Interviewer: The target is an SCP domain-containing protein from Kangiella: MVQAAGNSENETTEQYYEGCGLNKKSRALAKLIREDQDQLRKSLSCSSLLSKIAQKKAEEMAEAGKVTHYGVWGSPNERLIKEGYRLDIPEDAVGSNYVEAVQGGEGIPETVLDRFKNSYQHRVHLFGEHDFFLAQDQMGVGYAYNWESPHVDYWVVYIAREKASAENTKADEK

The starting minibinder is: NTLEARIIIEALRSIFKRNGKSQEEFEAALKEYFGITLDDVDDEDVSPEKLKNVTPEGILKVIKAAQ

The predicted pose of the binder on its target:
Amino acid sequence: MVQAAGNSENETTEQYYEGCGLNKKSRALAKLIREDQDQLRKSLSCSSLLSKIAQKKAEEMAEAGKVTHYGVWGSPNERLIKEGYRLDIPEDAVGSNYVEAVQGGEGIPETVLDRFKNSYQHRVHLFGEHDFFLAQDQMGVGYAYNWESPHVDYWVVYIAREKASAENTKADEK
Amino acid sequence: NTLEARIIIEALRSIFKRNGKSQEEFEAALKEYFGITLDDVDDEDVSPEKLKNVTPEGILKVIKAAQ
Repeated sequence: MVQAAGNSENETTEQYYEGCGLNKKSRALAKLIREDQDQLRKSLSCSSLLSKIAQKKAEEMAEAGKVTHYGVWGSPNERLIKEGYRLDIPEDAVGSNYVEAVQGGEGIPETVLDRFKNSYQHRVHLFGEHDFFLAQDQMGVGYAYNWESPHVDYWVVYIAREKASAENTKADEK
Repeated sequence: NTLEARIIIEALRSIFKRNGKSQEEFEAALKEYFGITLDDVDDEDVSPEKLKNVTPEGILKVIKAAQ
């Protein structure tokens, strides 16, 4: 007898979110964002590369004591591209931010999410309230702690879309 | 529920930080007056029993320790 349950048991919840962040707090926030009832994306998967980049960014912010989108790497879009993420954005948008939400000063993931939801631009990005953001289907989260810094807790969320595989470019040639 | 207690503890952390106290001083106050660690505060699954001493009286003692 074959159950009609589909194939949803490929990963446990803990295994699924292991790829969304390198520490417990990052994974907790990733879960809250994906599972929130206001999340419009039907598919939002973890990216280990985005998680590594997010963690590195969070550690940089904690060391510098600054919550900021820009730095020595340039824009958030530029940072993802330089770190090897095949970012799917318009070519003229490289100097902009379509991918990064940052926050500092809150250490409890539920509170962090509530602050993001009370910020219009963060909410539109993180919950896919525009077709461009809705199409972004990969996530990674970073979290760093530094008591000596002004904000103590530093959070980075990436939600982005990866370019199609190069194999999809085998078009006809004449 | 434990979320309210965890939020209160984070507010207490802010008072210690604002008054120039060290992380060790904050941790010592949590241990002495609430019997908990920072790991307990960060645990979303922490038992309400672990946070039972986060009471108005305990909070006032921690605030005084932050002065």

All structures and binding effects here are predicted, not measured.

Could the first step, E10Q, K17R and K21E, cost the binder some of its grip?

Designer: No, the predicted grip stays about as before. In helix 1, Gln10 removes a negative charge near the target's Glu106 and Asp153, and hydrogen-bonds to Glu106 and the surrounding backbone. Arg17 keeps lysine's contacts, and loop residue 21 still bonds to target Trp147 through its backbone. The starting design remains our template.

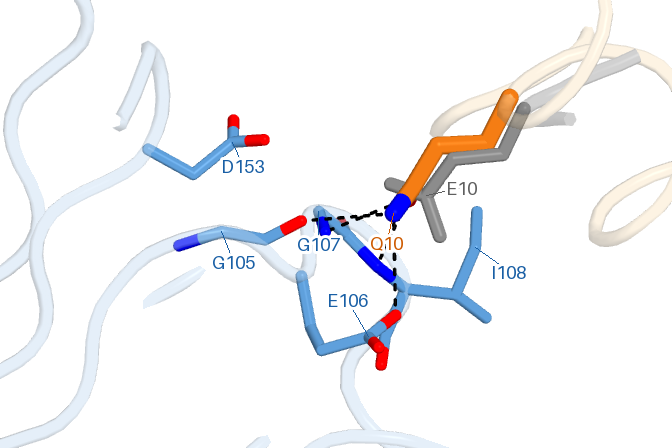
E10Q beside target residues Gly105 to Ile108 and Asp153, with the old side chain gray, the new one orange and the target blue. Dashes in these pictures mark polar contacts in a single prediction; the discussion ignores those that don't recur across predictions.

Interviewer: Is E44P likely to strengthen binding?

Designer: Yes, likely. The binder's loop residue Glu44 sits near target Glu110, whereas proline rests against target Ala28. Relief of repulsion plausibly helps, even though binder Gln23 loses its hydrogen bond to target Tyr145. Pro44 joins the template.

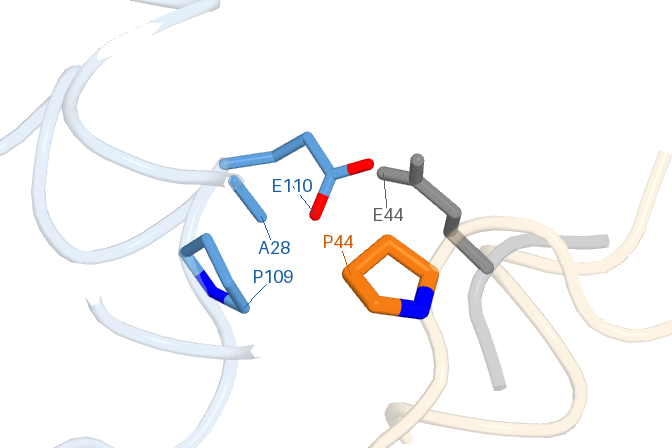
E44P with target Ala28, Pro109 and Glu110.

Interviewer: Tighter or looser binding after S14K?

Designer: Tighter, by prediction. Ser14 in helix 1 has no steady partner, but the longer, positive lysine reaches target Glu106. That salt bridge probably outweighs binder Glu10's lost packing against target Gly107. We keep Lys14.

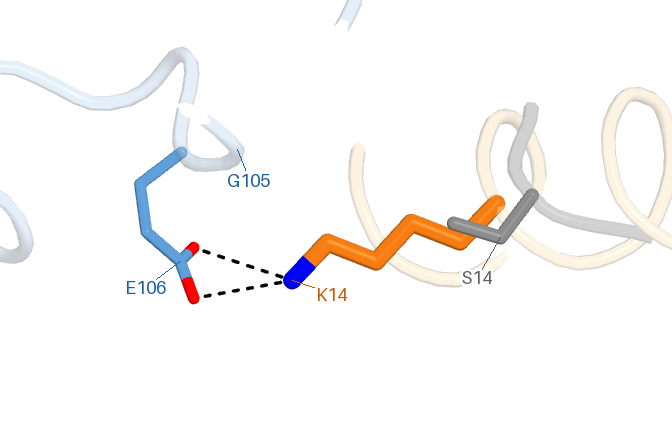
S14K with target Gly105 and Glu106.

Interviewer: Does R13Y weaken the interaction?

Designer: Yes, it weakens the modelled interaction. Tyrosine at this helix 1 position still lies against target Trp147 and Val152, but the salt bridge to Asp153 becomes a hydrogen bond, suggesting that the charge matters. The template is unchanged.

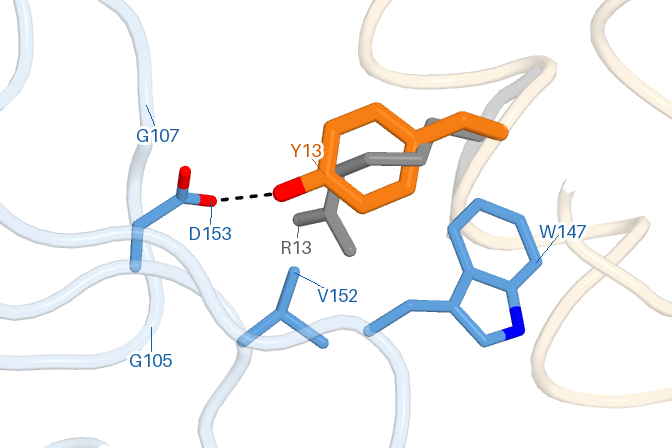
R13Y with target Trp147, Val152 and Asp153.

Interviewer: Could D43N cost the binder some grip?

Designer: No, the computed grip hardly changes. This loop residue gives up its salt bridge with target Lys24 and now only grazes it, so that bridge seems dispensable. The template retains Asp43.

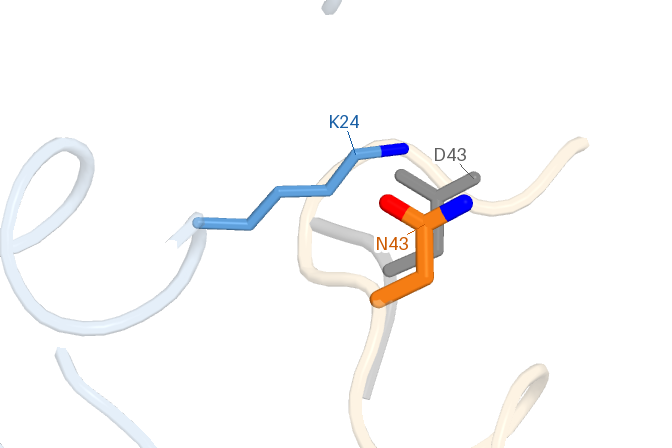
D43N with target Lys24.

Interviewer: Are K17Q and P44W likely to strengthen binding?

Designer: No, they probably weaken it greatly, and both are dropped. In the template, Lys17 grips the target's Trp147 loop and Pro44 fits against target Lys24 and Ala28. Glutamine is shorter and tryptophan far bulkier, but the variant cannot be placed reliably, and either could be responsible.

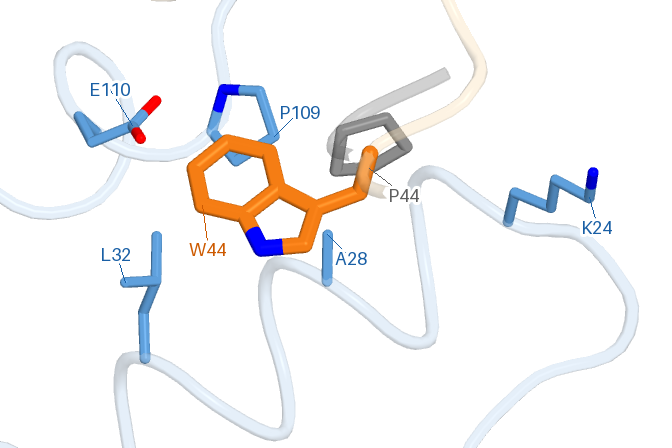
P44W with target Lys24, Ala28, Leu32, Pro109 and Glu110.

Interviewer: Tighter or looser after R13K with L60Q?

Designer: Tighter in the prediction, so both enter the template. Lys13 keeps the contact with target Trp147 and the bridge to Asp153, though it leaves Val152 and approaches the target's positive Lys25. Binder Glu10 regains its packing on target Gly107. Position 60, in helix 4, has no steady target contact before or after. The contacts don't clearly explain the gain or say which mutation supplies it.

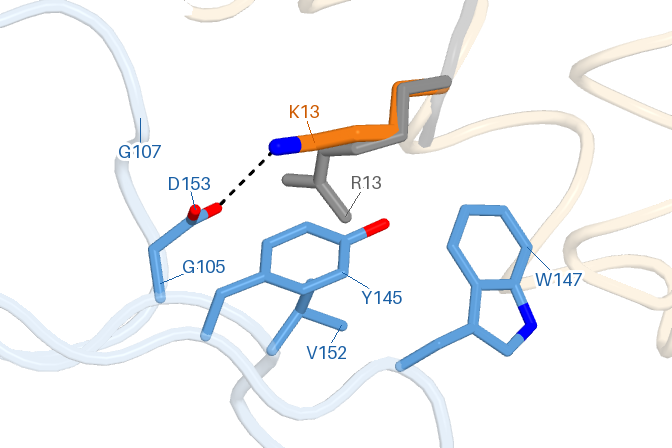
R13K with target Tyr145, Trp147, Val152 and Asp153.

Interviewer: Does K13L weaken the interaction?

Designer: Yes, it is predicted to, so Lys13 stays. Leucine still touches target Trp147 and avoids the repulsion from Lys25, but cannot pair with Asp153. Binder Glu10 also loses its packing on target Gly107. As with tyrosine, nonpolar contact apparently cannot replace the positive charge.

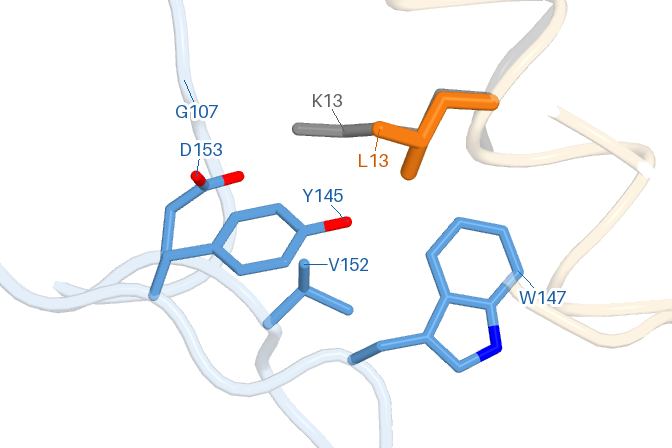
K13L with target Gly107, Trp147 and Asp153.

Interviewer: Could S22T, F26L and D42N loosen the grip?

Designer: No, the modelled grip tightens, and all three carry forward. Loop residue 22 still only brushes target Trp147, while Leu26 in helix 2 takes over phenylalanine's packing against that ring. In helix 3, Asn42 stays against target Lys25, exchanging a salt bridge for a hydrogen bond. These modest changes offer no obvious cause.

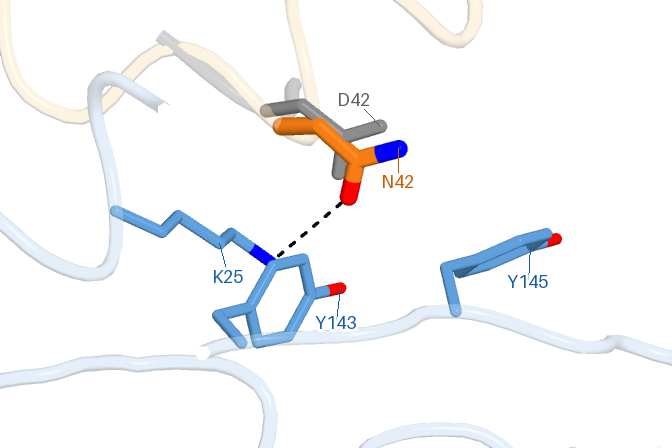
D42N with target Lys25, Tyr143 and Tyr145.

Interviewer: Is L3P likely to strengthen binding?

Designer: No, it probably weakens it. Leu3 leans on target Glu110, and proline loses that contact. It might also disturb the start of helix 1. We keep leucine.

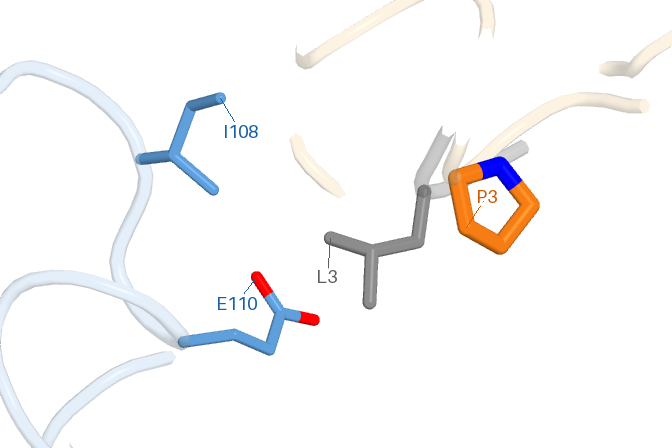
L3P with target Ile108 and Glu110.

Interviewer: Tighter or looser after R6W, K13R and K17E?

Designer: Much looser, by prediction, with no dependable bound arrangement, so none is kept. Tryptophan cannot reproduce Arg6's salt bridge to target Glu110, and Glu17 puts negative charge where lysine bonds to the backbone of target Trp147 and Ser149. Earlier templates accommodate Arg13, making the other two likelier causes.

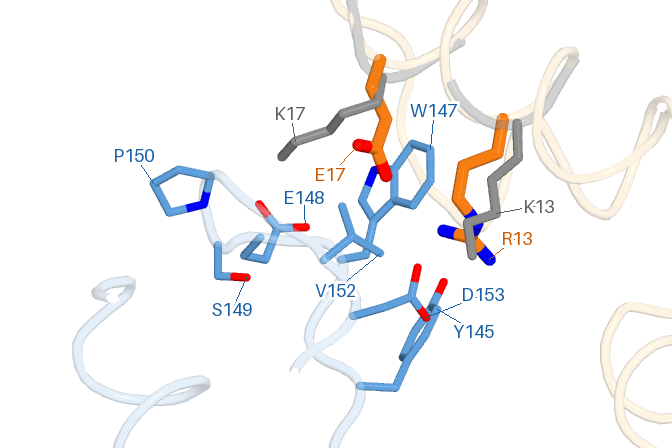
K17E and K13R, laid onto the template's pose, with target Trp147, Glu148, Ser149 and Asp153.

Interviewer: Do E10K and D43P weaken the interaction?

Designer: Yes, the computed interaction weakens sharply, and the template stands. Its Glu10 fits against target Gly107 and Ile108, and its Asp43 pairs with target Lys24. Lysine might suit the nearby acids yet spoil that fit, or proline might strain the binder's loop. Without a trustworthy pose, both are guesses.

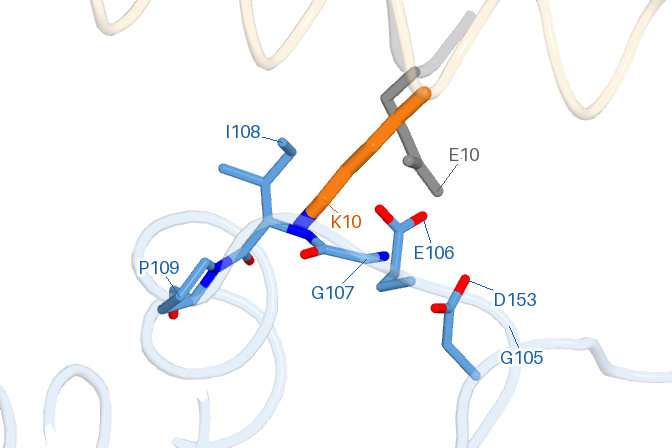
E10K, laid onto the template's pose, with target Glu106, Gly107, Ile108 and Asp153.

Interviewer: Could R6Y and L26K cost the binder some grip?

Designer: Yes, the predicted grip loosens greatly, and neither is kept. The new contacts are uncertain, but the mutations remove the arginine that pairs with target Glu110 and put a charge where leucine meets target Trp147. Either could hurt.

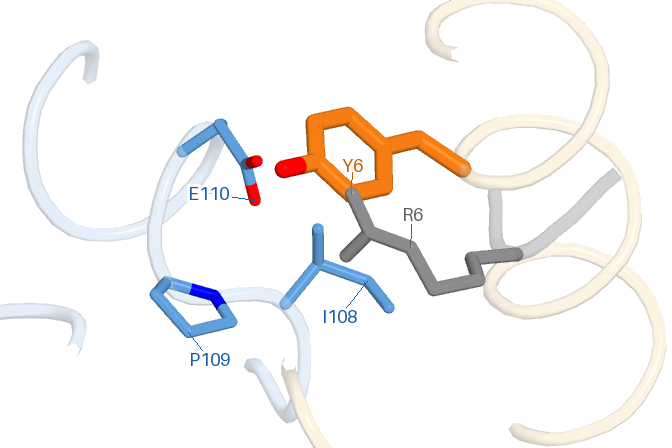
R6Y, laid onto the template's pose, with target Ile108, Pro109 and Glu110.

Interviewer: Are F16I, K17M and P44E likely to strengthen binding?

Designer: No, they probably weaken it severely, and we discard them. The template's Phe16 and Lys17 both touch target Trp147 from helix 1. Isoleucine lacks the ring, methionine cannot donate lysine's hydrogen bonds, and Glu44 may restore repulsion with target Glu110. No reliable pose emerges to test these explanations.

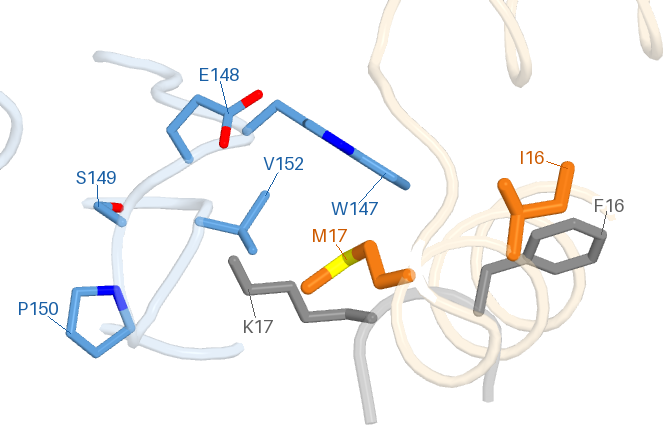
K17M and F16I with target Trp147, Ser149 and Val152.

Interviewer: Tighter or looser after E10D, Q23D and P44S?

Designer: Looser, as modelled, so the template stays. Asp10 keeps glutamate's contacts, and Asp23 in helix 2 keeps glutamine's with target Tyr145 and Trp147. Ser44 gives up proline's packing on target Lys24, Lys25 and Ala28, merely skimming the surface. That is the clearest loss, though the aspartates may contribute.

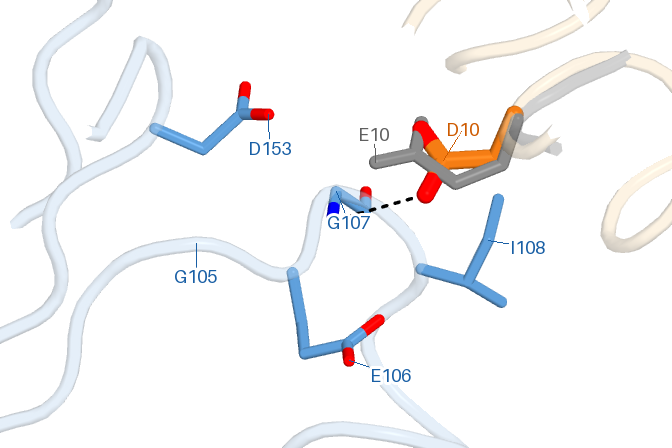
E10D with target Glu106, Gly107, Ile108 and Asp153.

Interviewer: Does K17G weaken the interaction?

Designer: Yes, the predicted interaction is far weaker, and Lys17 stays. Glycine loses the hydrogen bonds to the backbone of target Trp147 and Ser149, leaves Val152 and scarcely reaches Trp147. It may also destabilize helix 1. This lone mutation points to Lys17 as an anchor.

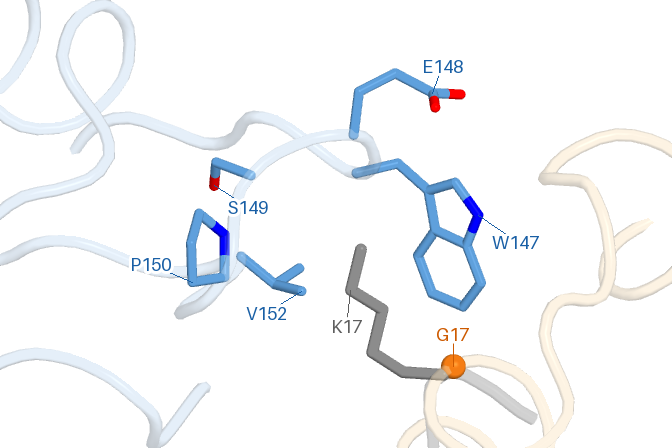
K17G with target Trp147, Ser149 and Val152.

Interviewer: Which design comes out best overall?

Designer: The template carrying R13K, S14K, S22T, F26L, D42N, E44P and L60Q. It has a confidently modelled interface and is predicted to bind far better than the start: NTLEARIIIEALKKIFKRNGKTQEELEAALKEYFGITLDDVNDPDVSPEKLKNVTPEGIQKVIKAAQ

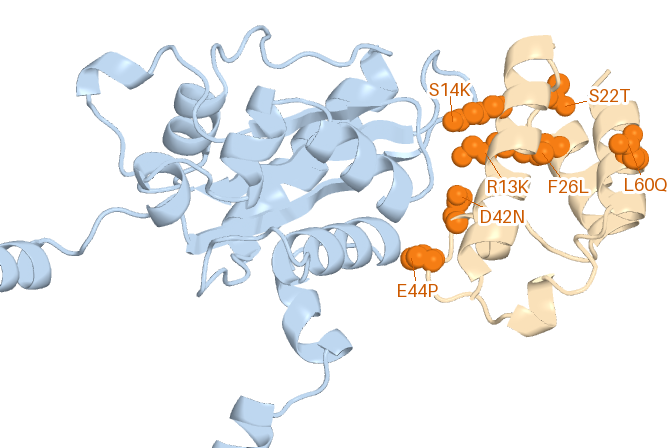
The final complex, with the target pale blue, the binder pale orange and side chains that differ from the start as orange spheres.

Interviewer: What does this target want from a binder?

Designer: The predictions favor positive side chains along helix 1: lysine or arginine at 17 for the backbone of the target's Trp147 loop, a positive residue at 13 for target Asp153, and lysine at 14 for target Glu106. Arg6, facing target Glu110, probably belongs with them, though it never changes alone.

They also favor packing, with binder Phe16, Gln23 and Leu26 around target Trp147, Leu3 against target Glu110, and a compact proline at 44 near target Ala28. Glutamate or glutamine appears acceptable at 10, and the salt bridges from 42 and 43 look optional.

They argue against uncharged replacements at 13, glycine at 17, proline at 3 and glutamate at 44. Aromatics at 6 and lysine at 10 or 26 are also suspect, but that evidence comes only from combined mutations.